# A nanobody on the helical face of a phage connector protein

The surface this nanobody covered was mostly helix, on a phage head-tail connector protein from Coriobacteriales. Along it, a proline, a lysine and a threonine led to an exposed aspartate, then to a greasy leucine and phenylalanine with a polar rim beyond.

Target sequence: MALLDEVRSAVRVSDGYYDPELKTLIDAALFDMQNKGVLKEFIGDDENSYPAIVKQAIVLFAKANFGLDNDEADRFMRTYNVIVCSLLNGTGGIAGVGK

Starting nanobody: QVQLVESGGGLVQAGGSLRLSCAASGRTSGIFAMGWFRQAPGKEREIVGAISWISGSTYYADSVRGRVTISRDYAQNTVYLQMNSLKPEDTAVYYCAAILRFNGLSPLDEEAYDYWGQGTQVTVSS

The two are predicted to dock like this:
Amino acid sequence: MALLDEVRSAVRVSDGYYDPELKTLIDAALFDMQNKGVLKEFIGDDENSYPAIVKQAIVLFAKANFGLDNDEADRFMRTYNVIVCSLLNGTGGIAGVGK
Amino acid sequence: QVQLVESGGGLVQAGGSLRLSCAASGRTSGIFAMGWFRQAPGKEREIVGAISWISGSTYYADSVRGRVTISRDYAQNTVYLQMNSLKPEDTAVYYCAAILRFNGLSPLDEEAYDYWGQGTQVTVSS
């Protein structure tokens, strides 16, 4: 299942009308993770190589930031930040987990 | 603090193809996305398409979908616009643009872009 399909499902849209916004949110999450130091091999241009926890972080980021009113946005962003922090604190991303 | 330089413009016959290049220099480590815009004589500037820098995901305006391909060389900080099946209506000045200060706007939105090149002329003859 393509990552965009996963994000569409998570934000409960079924057509491509919102794809530019959703793609932007996926890329914003990747940009944020890169700026924080997540290793490129886990967030590069091959989404099939993304660890499951990285994909989960992207989905949470999109759920938090899609739409105008989202009462659960703070909760999604807190979970996102915990995941990113875990990736950074453990091994500079995934190295400790992947071994 | 990024400079953008387009190249590859010129005169081409209808039905032909052309590849534009845009090289970014300066503080390029923070590029979020790069895009291509065009402005035909007497018309407003319009998006052609864009590419996200990390993921390589592409965005295209509906008016050009299927005839153009945007790609990038991550190591050379260069974005390309391949245009096929060119028509006289594609005649325009083509601008490269970059997003370094992500502000939540889609790469299809002209207001997302904070750096612009000087443009390259593409002319499609009958």
């Amino acid at each position: 299942m393509a990552l965009l399909d996963e994000v569409r499902s998570a934000v409960r849209v079924s057509d491509g009308y919102y794809d530019p916004e959703l793609k932007t949110l996926i890329d914003a999450a990747l940009f944020d993770m890169q700026n924080k130091g997540v290793l490129k091999e886990f967030i590069g241009d091959d989404e099939n190589s993304y660890p499951a926890i990285v994909k989960q972080a992207i989905v949470l980021f999109a759920k938090a930031n899609f739409g105008l009113d989202n009462d659960e946005a703070d909760r999604f962003m807190r979970t996102y930040n915990v995941i990113v922090c875990s990736l950074l604190n453990g091994t500079g991303g995934i190295a400790g987990v992947g071994k | 603090q990024v400079q953008l330089v387009e190249s590859g413009g010129g005169l081409v016959q209808a039905g032909g193809s052309l590849r534009l290049s845009c090289a970014a220099s300066g503080r390029t480590s923070g590029i979020f996305a790069m895009g291509w815009f065009r402005q035909a004589p007497g018309k407003e500037r319009e998006i052609v398409g864009a590419i996200s820098w990390i993921s390589g995901s592409t965005y295209y305006a509906d008016s050009v979908r299927g005839r153009v391909t945007i790609s990038r060389d991550y190591a050379q900080n260069t974005v390309y616009l391949q245009m096929n099946s060119l028509k006289p209506e594609d005649t325009a000045v083509y601008y490269c643009a970059a997003i370094l200060r992500f502000n939540g706007l889609s790469p299809l939105d002209e207001e997302a872009y904070d750096y612009w090149g000087q443009g390259t002329q593409v002319t499609v003859s009958s």

Residues are numbered sequentially along each chain, not by an antibody scheme. At the start, the binder's second loop, CDR2, surrounded the target's Asp27 with hydrogen bonds from Ser52, Ser55 and Tyr59. Phe32 in CDR1 and Phe102 in CDR3 lay against the target's Ala28 and Phe31.

Every structure and binding outcome here was computed, not measured. Each mutant was built on the running best and compared with it, and all swaps were in the binder.

## The loops around Asp27 and Phe31

The first mutant, serine 55 to threonine, was predicted to reduce affinity greatly. Ser55 had hydrogen-bonded to the target's Asp27, whereas the mutant had no reliable binding pose. Threonine keeps the hydroxyl but adds a methyl group, so space here may have been tight.

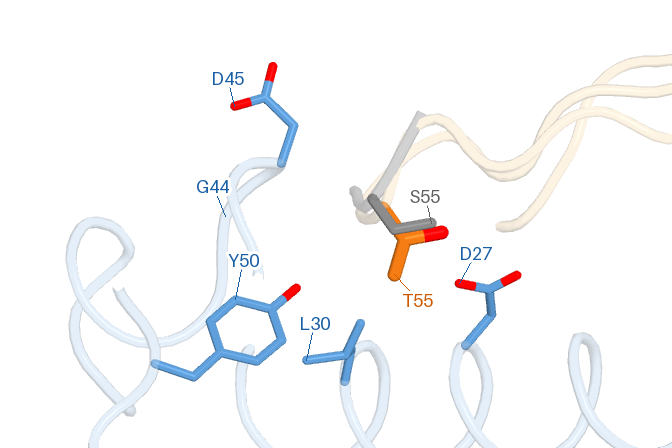
Serine 55 to threonine, overlaid on the earlier pose near Asp27 and Leu30, with the old side chain gray, the new one orange and target residues blue. In every panel, a dashed line is a polar contact in that particular model; the text goes by what most predictions agree on, which may be fewer bonds.

Pairing isoleucine 31 to asparagine with serine 57 to alanine raised a flag for a large predicted affinity loss. The binder's Ile31 had only grazed the target's Phe31, and Ser57 had only grazed Asp27. Such light contacts did not explain why the mutant could not be placed with confidence.

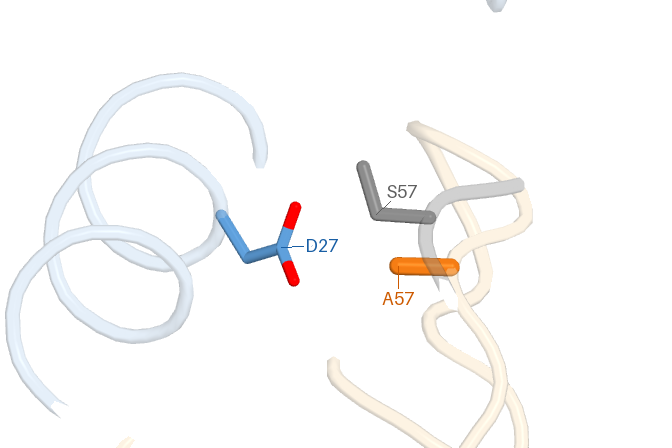
Serine 57 to alanine, beside the target's Asp27.

With glycine 30 to asparagine introduced, predicted affinity rose. Glycine had brushed the target's Phe31, and asparagine reached Asn35 as well. Both contacts were faint, but an amide plausibly suited this polar rim. The mutant became the running best.

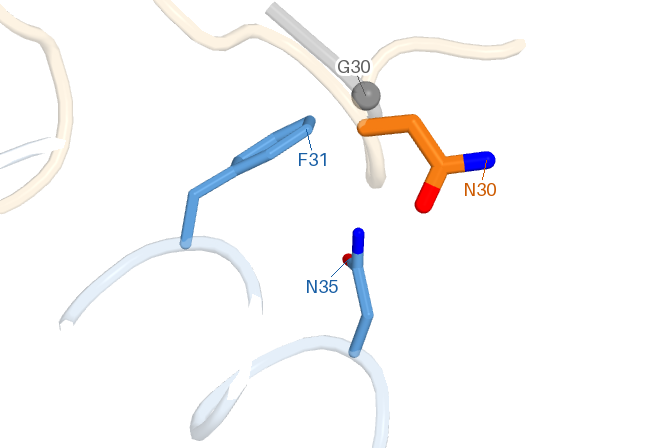
Glycine 30 to asparagine, with the target's Phe31 and Asn35.

Tyrosine 59 to aspartate, together with leucine 100 to tyrosine, was computed to weaken the complex severely. Tyr59 had rested on the target's Lys23 and hydrogen-bonded to Asp27, while Leu100 had scarcely met Phe31. No dependable pose emerged. Trading a ring for a negative charge near Asp27 was a likely problem, though the other swap may have contributed.

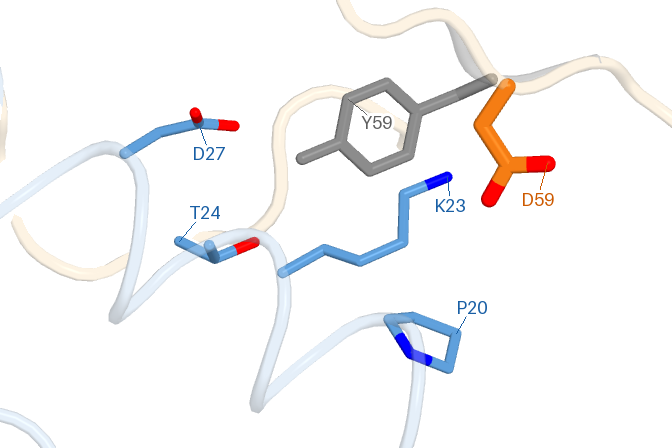
Tyrosine 59 to aspartate, overlaid on the earlier pose near Lys23, Thr24 and Asp27.

## CDR2 and the middle of the helix

The flag on serine 52 to glycine plus isoleucine 54 to proline was a predicted affinity gain. Glycine gave up serine's hydrogen bond to the target's Asp27. Proline kept isoleucine's packing on Leu30 and Phe31 but touched Asp27 instead of Gln34.

Nearby, the binder's Ser55 gained a backbone hydrogen bond to Asp27, Ser57 settled against Lys23, and Tyr59 exchanged its bond to Asp27 for one to the Thr24 side chain. The framework's Arg72 lost a salt bridge to the target's Asp45. Flexible glycine and rigid proline may together have reseated the loop, and both were carried forward.

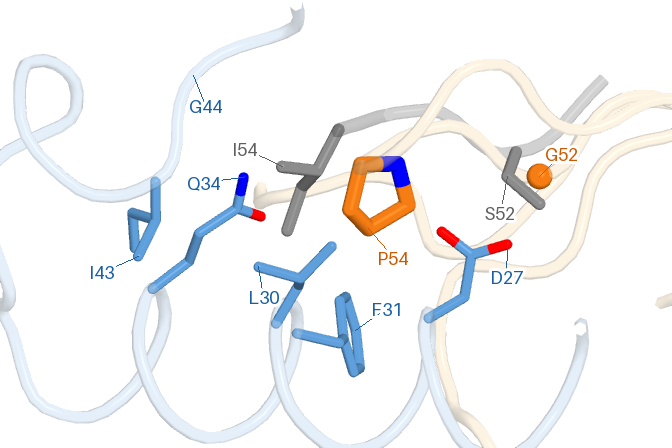
Serine 52 to glycine and isoleucine 54 to proline, with Asp27, Leu30, Phe31 and Gln34.

With proline 54 to tyrosine and serine 57 to lysine introduced, modelled affinity fell steeply. The prediction found no convincing arrangement to replace Pro54's packing on the helix and Ser57's on Lys23. Tyrosine may have been too bulky, or the new lysine may have repelled the target's own.

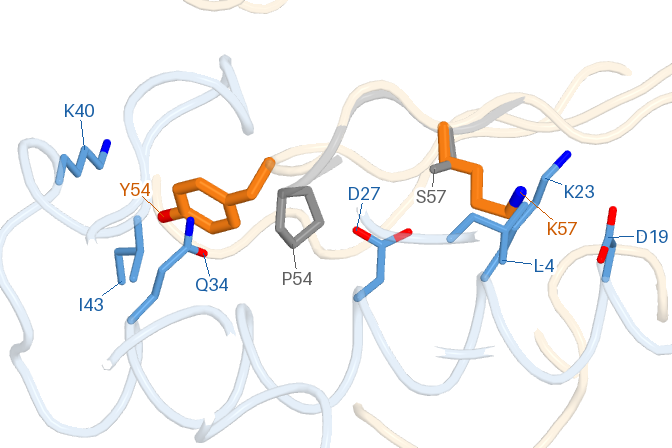
Proline 54 to tyrosine and serine 57 to lysine, overlaid on the earlier pose near Lys23, Asp27 and Gln34.

Leucine 100 to glutamine, in CDR3, was an affinity-reducing change in the prediction. Either side chain only skimmed the target's Phe31, so direct contacts explained little. The framework's Tyr74 did lose a hydrogen bond to the target's Gln34, suggesting an indirect effect on how the binder sat.

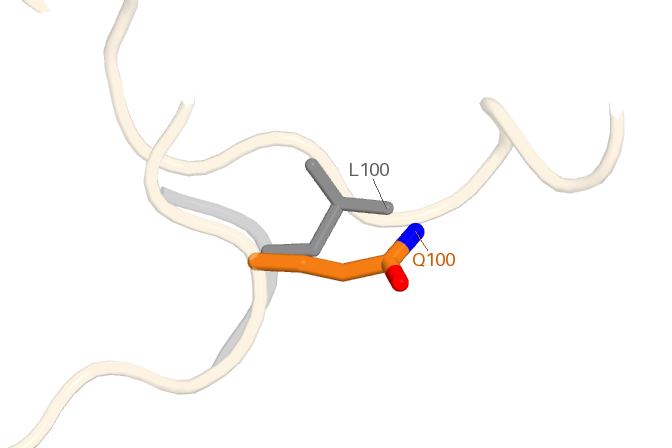
Leucine 100 to glutamine, with no target residue close enough to be drawn.

## The Pro20 end of the helix

Tyrosine 59 to serine with leucine 108 to isoleucine drew a flag for a large computed loss of affinity. Tyrosine had covered the target's Pro20 and Lys23 and hydrogen-bonded to Thr24, but serine hardly reached Lys23. Ile108 brushed Pro20, where leucine had held no steady contact, and Arg72 regained its salt bridge. Neither apparently made up for the missing ring.

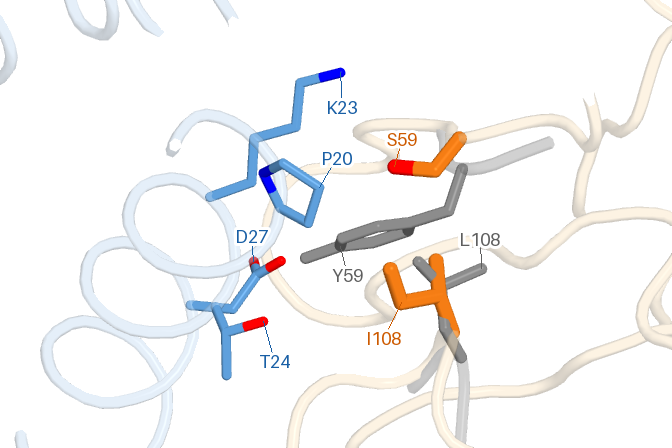
Tyrosine 59 to serine and leucine 108 to isoleucine, with Pro20, Lys23 and Thr24.

With tyrosine 59 to tryptophan and serine 106 to threonine in place, predicted affinity climbed. Tryptophan gave up tyrosine's hydrogen bonds to the target's Thr24, but spread across Pro20, Lys23 and Thr24 and bonded to Pro20's backbone. Thr106 packed against Thr24, which serine had only brushed. Farther along, the binder's Asn30 gained packing and a hydrogen bond with Gln34. Fuller coverage of the helix probably helped, though the two swaps could not be separated. This mutant became the running best.

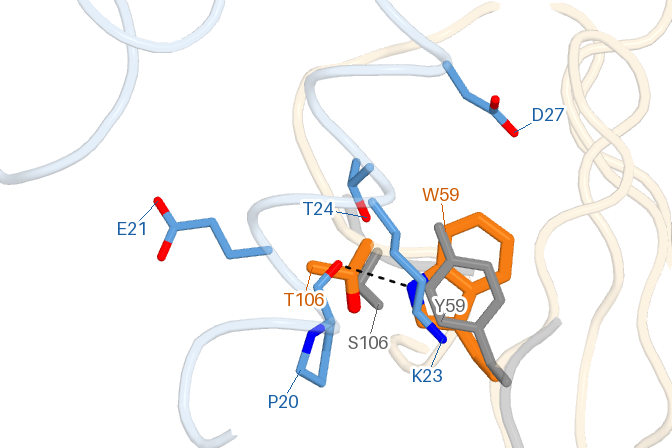
Tyrosine 59 to tryptophan and serine 106 to threonine, with Pro20, Lys23 and Thr24.

## The edges of the site

Returning asparagine 30 to glycine and proline 54 to isoleucine was predicted to weaken binding. Asn30 had by now packed on the target's Phe31 and Gln34 and hydrogen-bonded to Gln34 and Asn35; glycine kept only a glancing contact with Phe31. Isoleucine shifted from Asp27 back to Gln34, and Ser55 lost its backbone bond to Asp27. Polar contacts thus disappeared in two places, and either could have mattered.

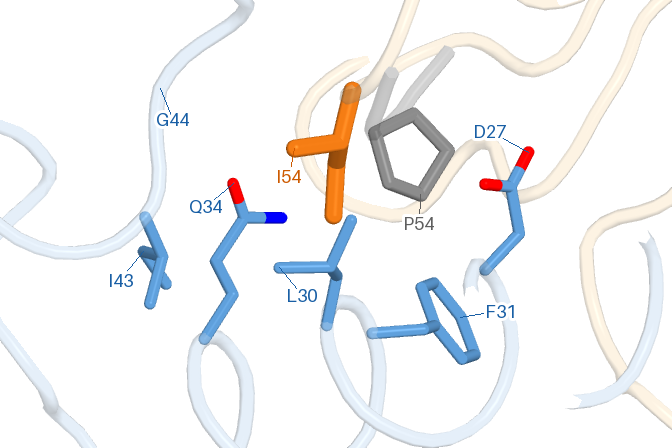
Proline 54 to isoleucine, with Asp27, Leu30, Phe31 and Gln34.

The flag on serine 55 to lysine plus threonine 106 to arginine was a steep drop in expected affinity. Lys55 reached the target's Leu30 and Asp45 and formed a salt bridge with Glu47, while Arg106 left Thr24 for Pro20 and a salt bridge with Glu21. Position 55 lost both hydrogen bonds to Asp27, although Ser57 picked one up, and Asn30 lost its grip on Phe31 and Gln34. Exposed salt bridges compete with water and seemed a poor trade for those close contacts.

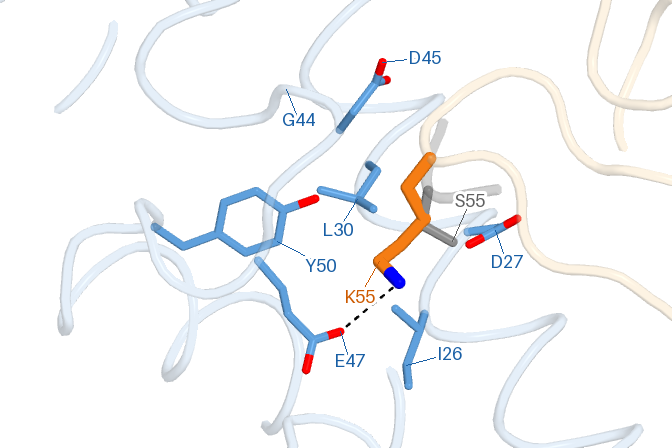
Serine 55 to lysine, with Asp27, Leu30, Asp45 and Glu47.

## The central patch and its neighbors

With phenylalanine 32 to asparagine introduced, computed affinity fell sharply. The ring had lain across the target's Asp27, Ala28 and Phe31, and without it the binder found no trustworthy pose. A small polar amide presumably could not fill that largely nonpolar space.

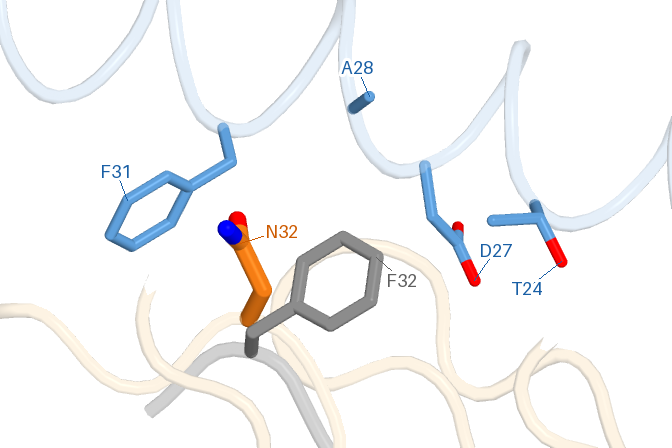
Phenylalanine 32 to asparagine, with Asp27, Ala28 and Phe31.

Serine 55 to glutamate combined with threonine 58 to serine was strongly affinity-reducing in the model. Ser55 had bonded to the target's Asp27, and Thr58 had made a backbone hydrogen bond with Lys23; the mutant's placement was uncertain. Glutamate brought a negative charge toward Asp27 and, like threonine and lysine before it, more bulk than serine. That made it the likelier cause.

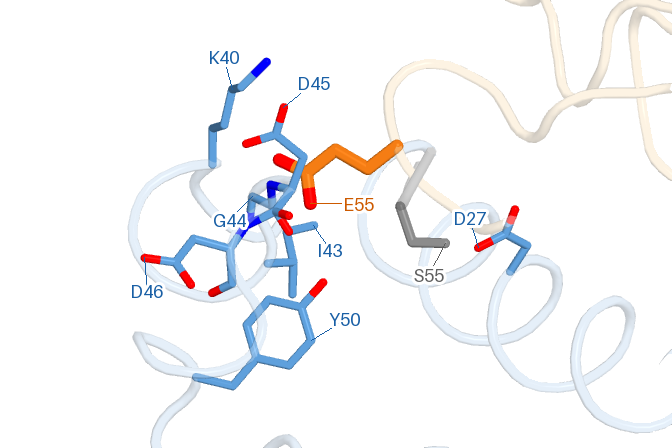
Serine 55 to glutamate, overlaid on the earlier pose near Asp27, Asp45 and Asp46.

Asparagine 30 to serine with phenylalanine 32 to valine was flagged for a major predicted affinity loss. No reliable pose remained. Both side chains had shrunk, which probably compromised Asn30's bonds to the target's Gln34 and Asn35 and Phe32's cover over Ala28 and Phe31.

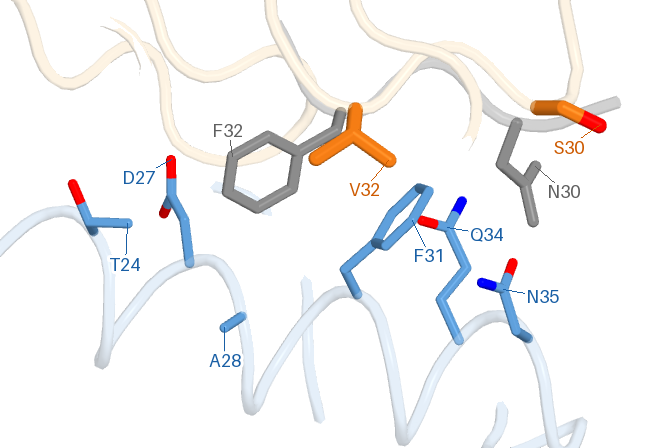
Asparagine 30 to serine and phenylalanine 32 to valine, overlaid on the earlier pose near Ala28, Phe31, Gln34 and Asn35.

With glycine 52 to histidine introduced, predicted affinity plunged. Glycine had only just touched the target's Asp27, yet the histidine mutant could not be docked convincingly. A position that had accommodated serine and glycine probably had no room for a ring.

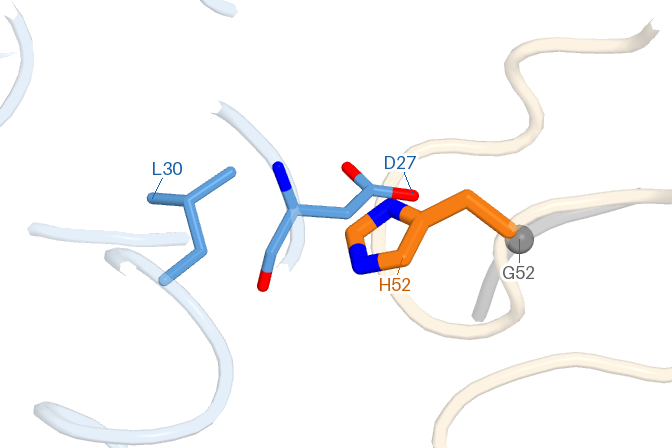
Glycine 52 to histidine, overlaid on the earlier pose near Asp27 and Leu30.

Phenylalanine 32 to asparagine, now joined by threonine 106 to tryptophan, was computed to weaken the complex greatly. Phe32's central packing and Thr106's contact with the target's Thr24 gave way to an unresolved pose. The swap at 32 had done as much alone, so little could be learned about tryptophan.

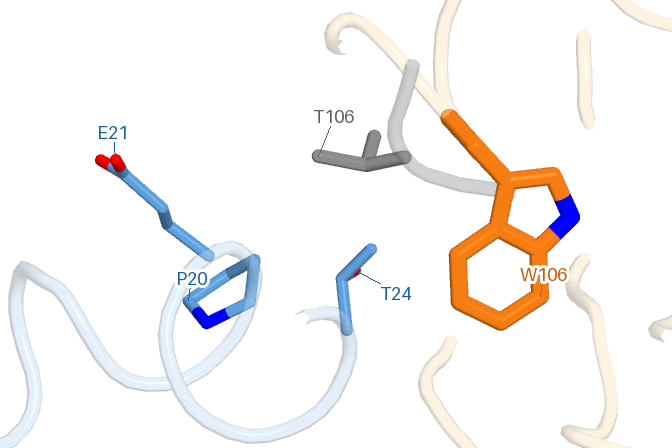
Threonine 106 to tryptophan, overlaid on the earlier pose near Pro20, Glu21 and Thr24.

## What this surface wants

The best design overall carried Asn30, Gly52, Pro54, Trp59 and Thr106. Its interface was modelled with confidence, and it was predicted to bind far better than the starting nanobody.

Final nanobody: QVQLVESGGGLVQAGGSLRLSCAASGRTSNIFAMGWFRQAPGKEREIVGAIGWPSGSTWYADSVRGRVTISRDYAQNTVYLQMNSLKPEDTAVYYCAAILRFNGLTPLDEEAYDYWGQGTQVTVSS

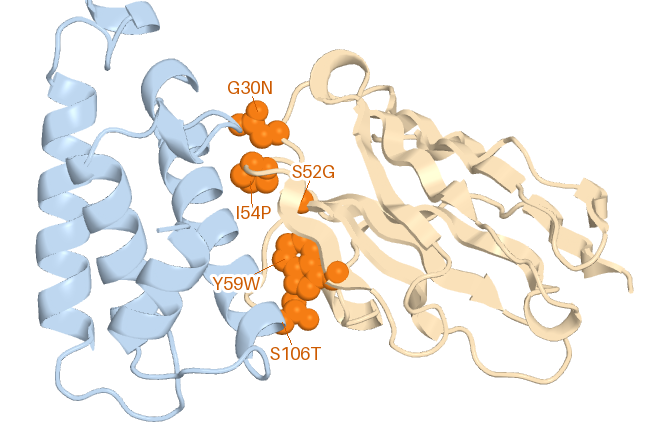
The whole final complex, with the target pale blue, the binder pale orange and side chains that differ from the start as orange spheres.

The predictions favored aromatic cover along the helix: phenylalanine at binder position 32 over the target's Ala28 and Phe31, and a large ring at 59 over Pro20, Lys23 and Thr24, where tryptophan did best alongside Thr106. Phe102 also packed at the center but was never varied. Around the target's Asp27, they favored a compact CDR2, with Gly52 and Pro54 as a pair and Ser55 supplying hydrogen bonds. Asparagine at 30 suited the rim of Gln34 and Asn35, and leucine was preferred to glutamine at 100.

They disfavored shrinking the rings at 32 or 59, crowding 52 or 55, and giving up close contacts with Asp27 for salt bridges at the edge of the site.